Side-chain swaps in a minibinder against a Pseudomonas Rap1a domain protein

The target is a Rap1a immunity protein domain-containing protein from Pseudomonas. Its binding site combines a largely hydrophobic helical surface with loops that offer hydrogen-bonding partners.

Target sequence: MKAWIGATAIIGTLASGSAMALDGNGLLSSCQTTIKYSEGDKNVSAFDVGQCTGMVDGVEGAILVLNDSVTSNMKTCYPVAGTTNIQKARIVVKYLQEHPDQLHLPASMLTVIAYMGAFPCKK

Starting 70-residue minibinder: NIYDFYFYLFKGNGNSFLSTIAIILLVSELKKAKKKGDDEEVEEIEKFLKEMAEENPQIAEMADILIKRD

The predicted pose of the binder on its target:
């Protein structure tokens, strides 16, 4: 049995294509709101702040678990000192604004790709 | 059997976070197989990705982004 078959069987799940999953459009909006909150605008939706914060923090955690399993150009090498959730939100917003053609894709995928680009690992 | 399990997980599932993890691992294995010259494994993974993309075209889009990443 090939190792990749076993790994995908444990973890593999696809979005159904219904409107239930957060995509790049929703993530862009919620993380822009989160950044405004961090800059002093306290008249913001707590749900949006929580949604952005949960996604950027949760994806970072998943990457830390997966990093040893993926090929080198798909690894993310976070700064040793760490990053704040606002920094991660800014990284995600920048990626989403630069790639409007991808905004229909799942928020979690776009967040992973944003981190890979922002924190590449040296060979 | 293992293919019935894969089919269940990829068909009609609403949890996009798990799908993201699966595609990342699949593309990573594809890149490793290409580097090693394991043409049989490359063909198997590419066939599997194509079959899943017939069910959900976003799989092809996401995989393409990851494959083109250098």
């Amino acid at each position: 049995m090939k190792a990749w078959i076993g790994a995908t069987a444990i973890i593999g799940t696809l979005a159904s294509g219904s409107a239930m999953a957060l995509d790049g459009n929703g993530l862009l909006s919620s993380c822009q709101t989160t950044i405004k909150y961090s800059e002093g605008d306290k008249n913001v939706s707590a749900f949006d702040v929580g949604q952005c914060t949960g996604m950027v923090d949760g994806v970072e955690g998943a990457i830390l678990v997966l990093n040893d399993s993926v090929t080198s150009n798909m690894k993310t090498c976070y700064p040793v000192a760490g990053t704040t959730n606002i920094q991660k939100a800014r990284i995600v917003v920048k990626y989403l604004q630069e790639h409007p053609d991808q905004l229909h894709l799942p928020a979690s995928m776009l967040t992973v790709i944003a981190y890979m680009g922002a924190f590449p690992c040296k060979k | 059997n293992i293919y019935d399990f894969y089919f269940y997980l990829f068909k009609g599932n609403g949890n996009s976070f798990l799908s993201t993890i699966a595609i990342i691992l699949l593309v990573s294995e594809l890149k490793k197989a290409k580097k090693k010259g394991d043409d049989e494994e490359v063909e198997e993974i590419e066939k599997f990705l194509k079959e899943m993309a017939e069910e959900n075209p976003q799989i092809a889009e996401m995989a393409d982004i990851l494959i083109k990443r250098d």

All structures and binding outcomes here are computed rather than measured. Each step makes swaps in the binder and compares the variant with the reference, the best design so far.

Step 1. Do S to I at position 19 and I to L at position 65 make a stronger binder than the starting design?

Prediction: No, an equivalent one, so the start remains the reference. Position 19 gives up only a glancing touch on target L14. Leucine at 65, in helix 4, keeps isoleucine's contacts with target Q102 and I113 and reaches target L105, which binder M62 releases.

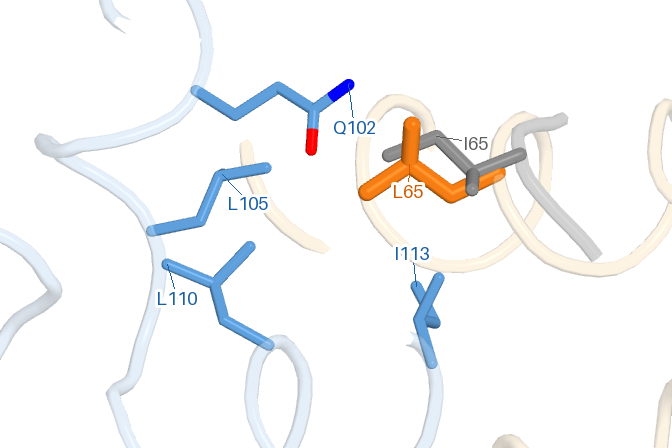
I to L at position 65 beside target Q102, L105 and I113, with the old side chain gray, the new one orange and target residues blue. Throughout, dashed lines are the polar contacts of just the one model drawn; the discussion ignores those that don't recur across predictions.

Step 2. Do L to Q at position 18, I to V at 24 and K to N at 31 favour or disfavour binding?

Prediction: They do neither, and the reference stays. Along helix 2, glutamine only grazes target I11, where leucine packed, and the smaller valine keeps target M74 but loses V112. Asparagine hydrogen-bonds to target T71 instead of N73 and loses M74. These lost contacts bring no evident net cost.

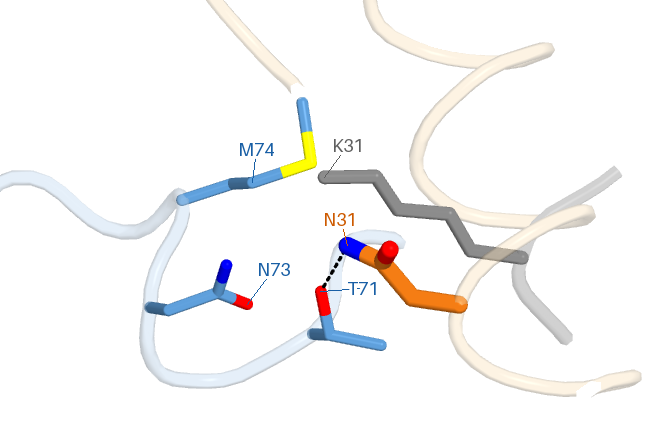
K to N at position 31, with target T71, N73 and M74.

Step 3. Would E to K at position 54 with I to L at 65 mature affinity?

Prediction: No, affinity stays flat, and neither swap is kept. The charge reversal in helix 3 falls at a position without lasting target contact. Leucine, an isomer of isoleucine, lies against the same target residues, Q102 and I113.

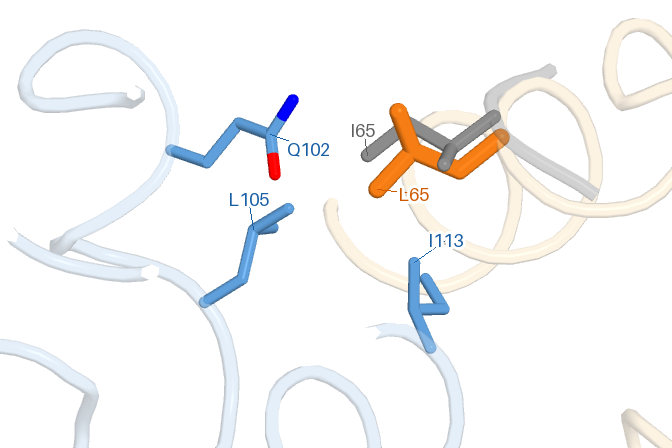
I to L at position 65, with target Q102, L105 and I113.

Step 4. Which binds more tightly, the reference or a variant with L to F at position 9 and E to Q at 41?

Prediction: Neither; they look equivalent, and the reference stands. Position 9, in helix 1, loses a faint touch on target T8. Glutamine at 41 still rests against target W4 but lacks glutamate's hydrogen bond to it, suggesting that this bond contributes little.

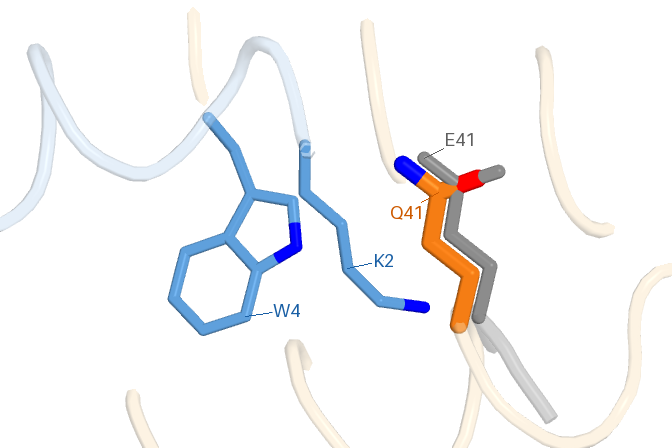
E to Q at position 41, with target K2 and W4.

Step 5. Are F to L at position 10, G to I at 14 and I to M at 59 bad news for binding?

Prediction: No, neither good nor bad, and none is kept. Position 10 loses target L14, while loop position 14 stays off the interface. The flexible methionine gains target I11, but binder I23 and M62 lose target M109 and L105, respectively. Gains and losses may cancel.

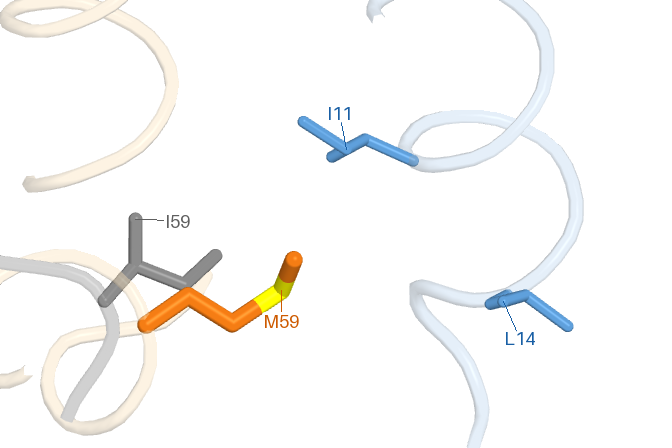
I to M at position 59, with target I11 and L14.

Step 6. Do K to R at position 31 and L to M at 66 make the association less stable?

Prediction: Yes, less stable, so both are dropped. Arginine preserves lysine's contacts, including the hydrogen bond to target N73. Methionine trades target M74 for I113, and binder I24 also loses target M74. Looser packing around that residue may be responsible, though neither swap is tested alone.

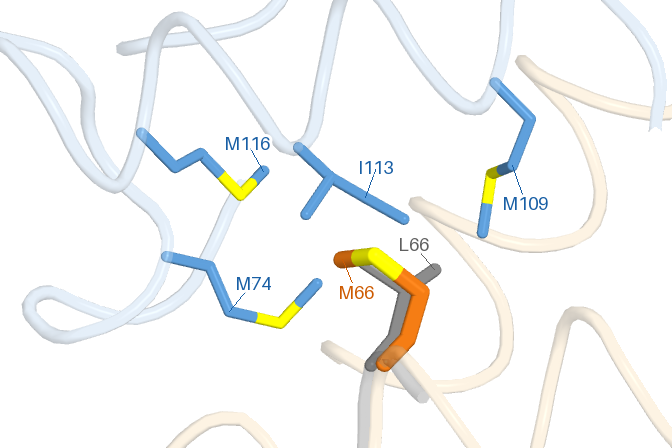
L to M at position 66, with target M74, M109, I113 and M116.

Step 7. Is a variant with Y to I at position 6, L to Q at 18 and I to L at 65 a stronger binder than the reference?

Prediction: Yes, stronger, and it becomes the reference. Position 6 stops brushing target G6, position 18 leaves target I11, and position 65 keeps target Q102 and I113. These local changes do not explain the gain. It may come from a shifted pose, which brings binder Y3, E41 and E44 against target W4, K2 and I5, respectively.

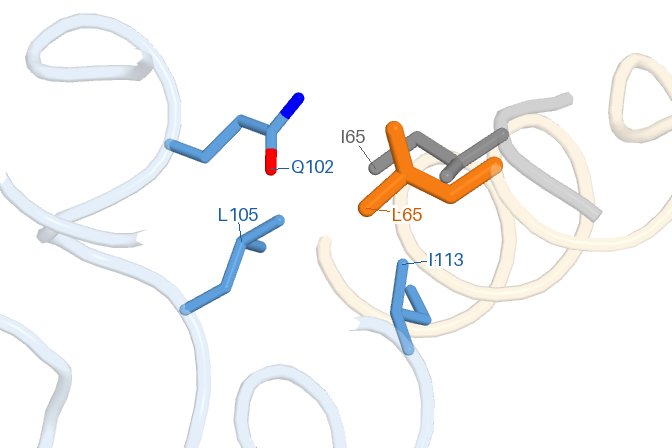
I to L at position 65, with target Q102, L105 and I113.

Step 8. Do F to L at position 7 and I to R at 21 favour or disfavour binding?

Prediction: They strongly disfavour it and are discarded. Leucine loses the aromatic ring's contacts with target W4 and T8. Arginine still meets target L66, but puts a charge against a hydrophobic side chain, which is probably costly. The binder also shifts, shedding the three contacts gained in step 7.

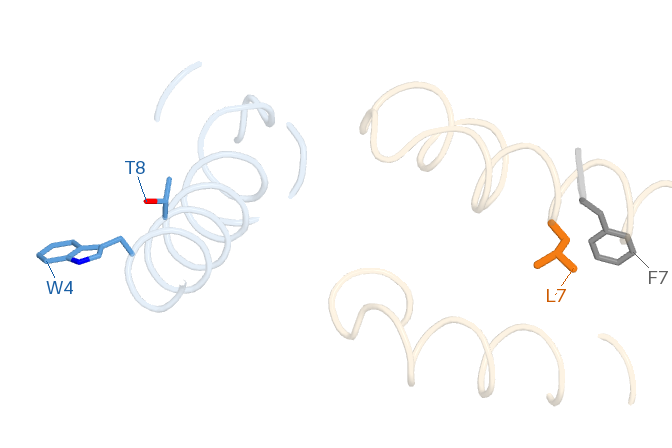
F to L at position 7, with target W4 and T8.

Step 9. Would E to L at position 41 with Q to W at 58 mature affinity?

Prediction: No, the pair erodes affinity, and the reference holds. Position 41 loses target K2. Glutamine at 58 hydrogen-bonds to the backbone of target H104 and lies against L105, whereas tryptophan rests on target P106 in a shifted pose. The bulky ring seems a poor substitute for that amide.

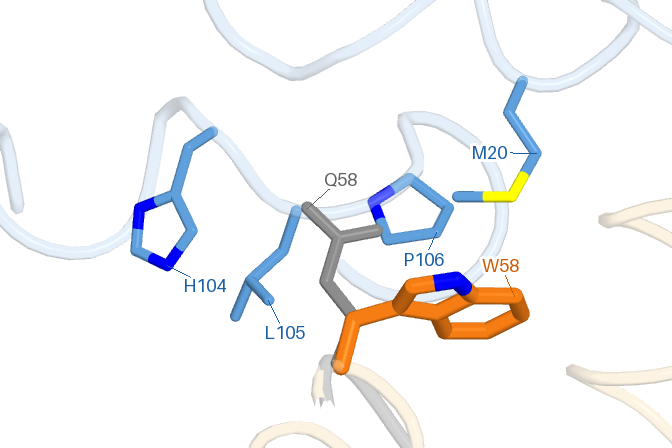
Q to W at position 58, with target H104, L105 and P106.

Step 10. Which binds more tightly, the reference or a variant with N to H at position 1, S to L at 28 and E to P at 55?

Prediction: The reference does, by far, and it stays. Positions 1 and 55 lose only fleeting contacts. Leucine fits against target S69, V70 and T71 but cannot replace serine's hydrogen bond to the T71 backbone, and binder K31 loses its bond to target N73. Proline may also distort helix 3.

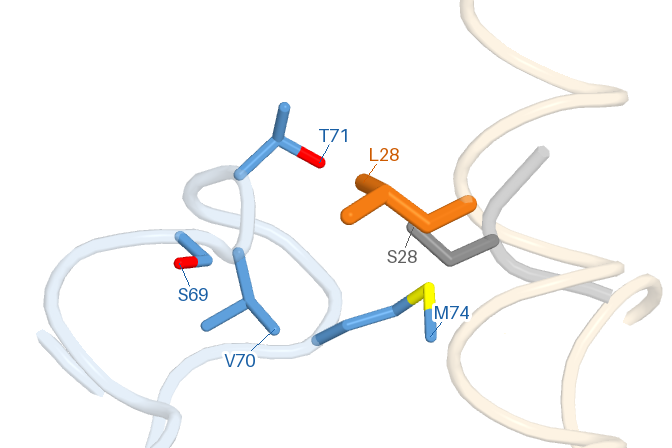
S to L at position 28, with target S69, V70, T71 and M74.

Step 11. Are I to V at position 24 and R to I at 69 bad news for binding?

Prediction: No, they are good news, and both enter the reference. Valine keeps target M74 and releases V112. Isoleucine, in the binder's tail, gives up arginine's contacts with target M116 and bonds to target N73 through its own backbone. The pose shifts and binder L66 gains target I113, so the smaller side chains may let helix 4 settle better.

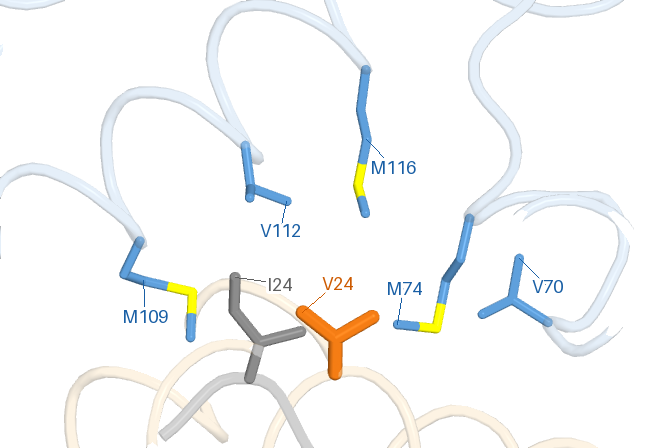
I to V at position 24, with target V70, M74, M109 and V112.

Step 12. Do K to R at position 34, E to D at 40 and K to E at 50 make the association less stable?

Prediction: No, stability is about the same, and the reference is unchanged. None of these positions holds the target steadily before or after, with aspartate merely brushing target K2. That probably explains why even a charge reversal is tolerated.

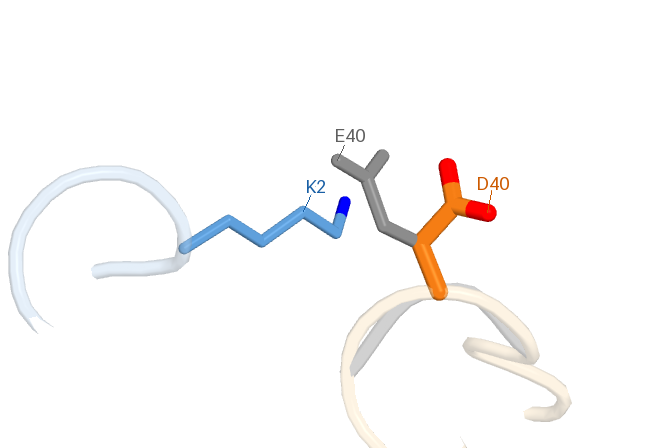
E to D at position 40 near target K2, with the old binder laid onto the new pose.

Step 13. Do G to M at position 14 and K to N at 31 make a stronger binder than the reference?

Prediction: No, a weaker one, which is set aside. Position 14 remains off the target. Lysine spans target T71 and M74 and hydrogen-bonds to N73, while the shorter asparagine reaches only T71. Lost reach may matter, but step 2 tolerates the same swap, so the surrounding sequence or the loss of a flexible glycine may contribute.

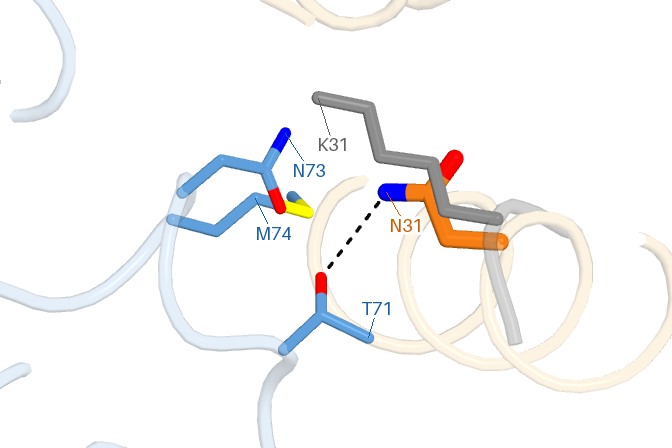
K to N at position 31, with target T71, N73 and M74.

Step 14. Do Q to R at position 58, E to K at 61 and L to F at 66 favour or disfavour binding?

Prediction: They disfavour it heavily, and none is kept. Positions 58 and 61 both lose their hydrogen bonds to target H104, with arginine bonding to the backbone of target A19 instead. Phenylalanine adds target V112, but the pose moves and binder F17, T20 and I23 lose contacts. Added positive charge, added bulk or both could be responsible.

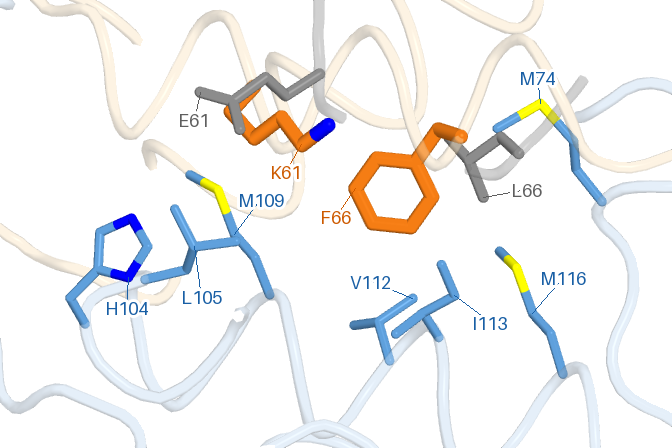
L to F at position 66 and E to K at 61, with target M74, H104, L105, M109 and V112.

Step 15. Would G to M at position 14, K to N at 31 and Q to T at 58 mature affinity?

Prediction: No, they erode it sharply, and the reference stays. Positions 14 and 31 behave as in step 13, so the deeper loss points to threonine. It touches target P106 in a shifted pose, apparently too short to keep glutamine's bond to the target H104 backbone or its contact with L105.

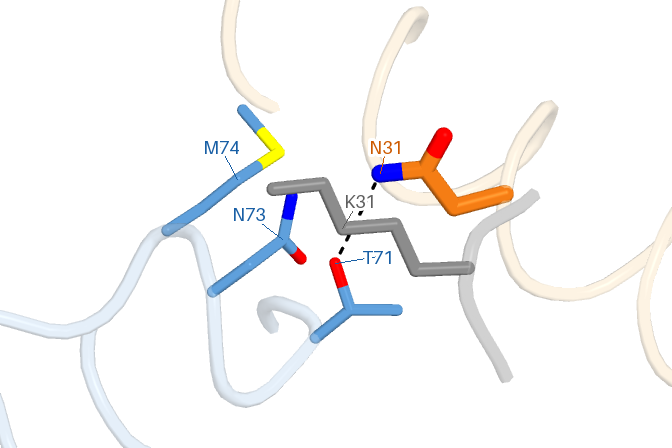
K to N at position 31, with target T71, N73 and M74.

Step 16. Which binds more tightly, the reference or a variant with F to L at positions 7 and 10 and G to A at 14?

Prediction: Neither; they look equivalent, so nothing is carried forward. In this reference, neither phenylalanine has a lasting target contact. The leucines only skim target W4, T13 and L14, and alanine stays clear, suggesting that helix 1 contributes little directly in this pose.

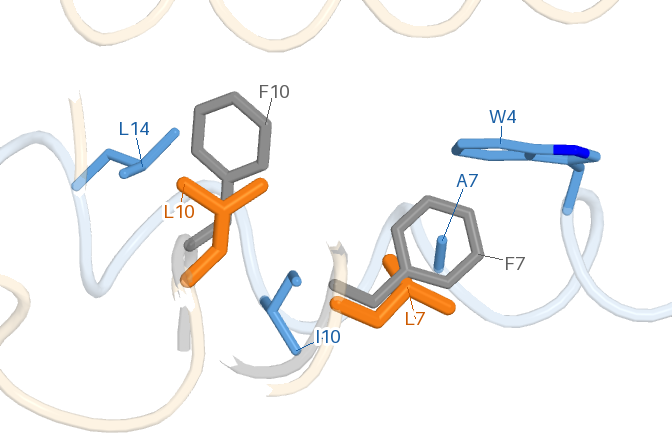
F to L at positions 7 and 10 near target W4 and L14, with the old binder laid onto the new pose.

Step 17. Are Y to F at position 3, Q to S at 58 and I to R at 69 bad news for binding?

Prediction: Yes, bad news, and the reference remains. Phenylalanine gains target M1 and arginine regains target M116, but binder L66 loses target I113. Serine hardly reaches target L105 and misses the H104 backbone. Both that missing bond and the reversal at 69 are plausible causes.

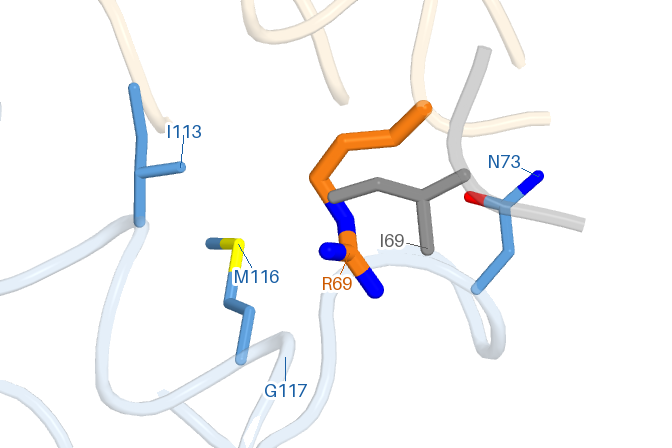
I to R at position 69, with target N73, I113 and M116.

Step 18. Do V to I at position 24, Q to S at 58 and M to R at 62 make the association less stable?

Prediction: Yes, less stable, and all are dropped. Isoleucine recovers target V112 as the pose shifts, but serine again lacks the bond to target H104. Arginine keeps methionine's contacts with target P106 and M109, although its charge probably suits these nonpolar neighbours less well.

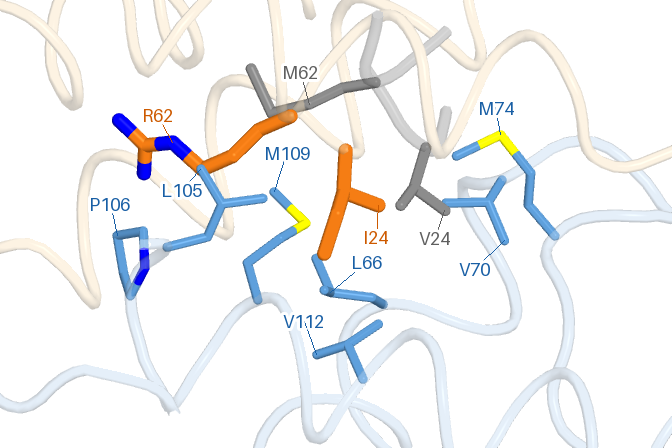
V to I at position 24 and M to R at 62, with target M74, P106, M109 and V112.

The best design is the reference from step 11, predicted to bind far better than the start, with a confidently modelled interface. It carries Y to I at position 6, L to Q at 18, I to V at 24, I to L at 65 and R to I at 69.

Final sequence: NIYDFIFYLFKGNGNSFQSTIAIVLLVSELKKAKKKGDDEEVEEIEKFLKEMAEENPQIAEMADLLIKID

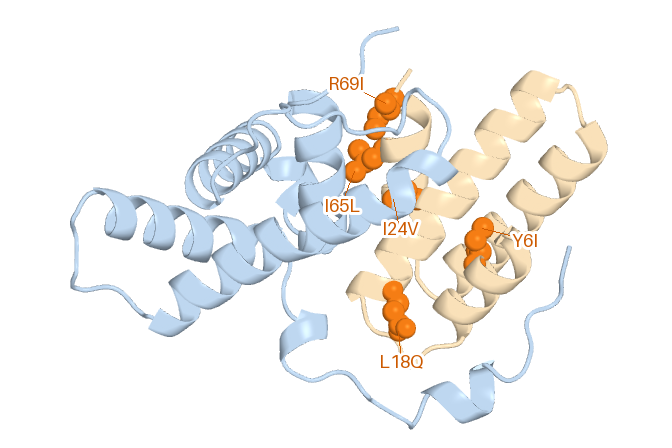
The final complex, with the target pale blue, the binder pale orange and side chains that differ from the start as orange spheres.

The predictions favour an interface carried by binder helices 2 and 4. On helix 2, aromatic F17 covers target G58, V59, A62 and S108, aliphatic I21 and L25 meet target L66, and compact V24 and V27 meet target M74. Polar side chains add hydrogen bonds: binder T20 to target S108, small S28 to the target T71 backbone, and long K31 to target N73.

On helix 4, the predictions favour glutamine at 58 and glutamate at 61, both bonding to target H104. Position 58 has the best support, since every variant replacing it fares worse. Hydrophobic binder M62, L65 and L66 cover the patch around target M109 and I113. Isoleucine at 69 and valine at 24 are favoured as a pair, with neither isolated.

The swaps to avoid, judging mostly from combined changes, are positive charge at binder positions 21, 61 or 62, bulk at 28, methionine or phenylalanine at 66, and proline at 55. Positions away from the interface, such as 34, 50 and 54, appear tolerant. Keeping the hydrogen bonds to the target's loops seems to matter more for predicted binding than adding contacts with larger side chains.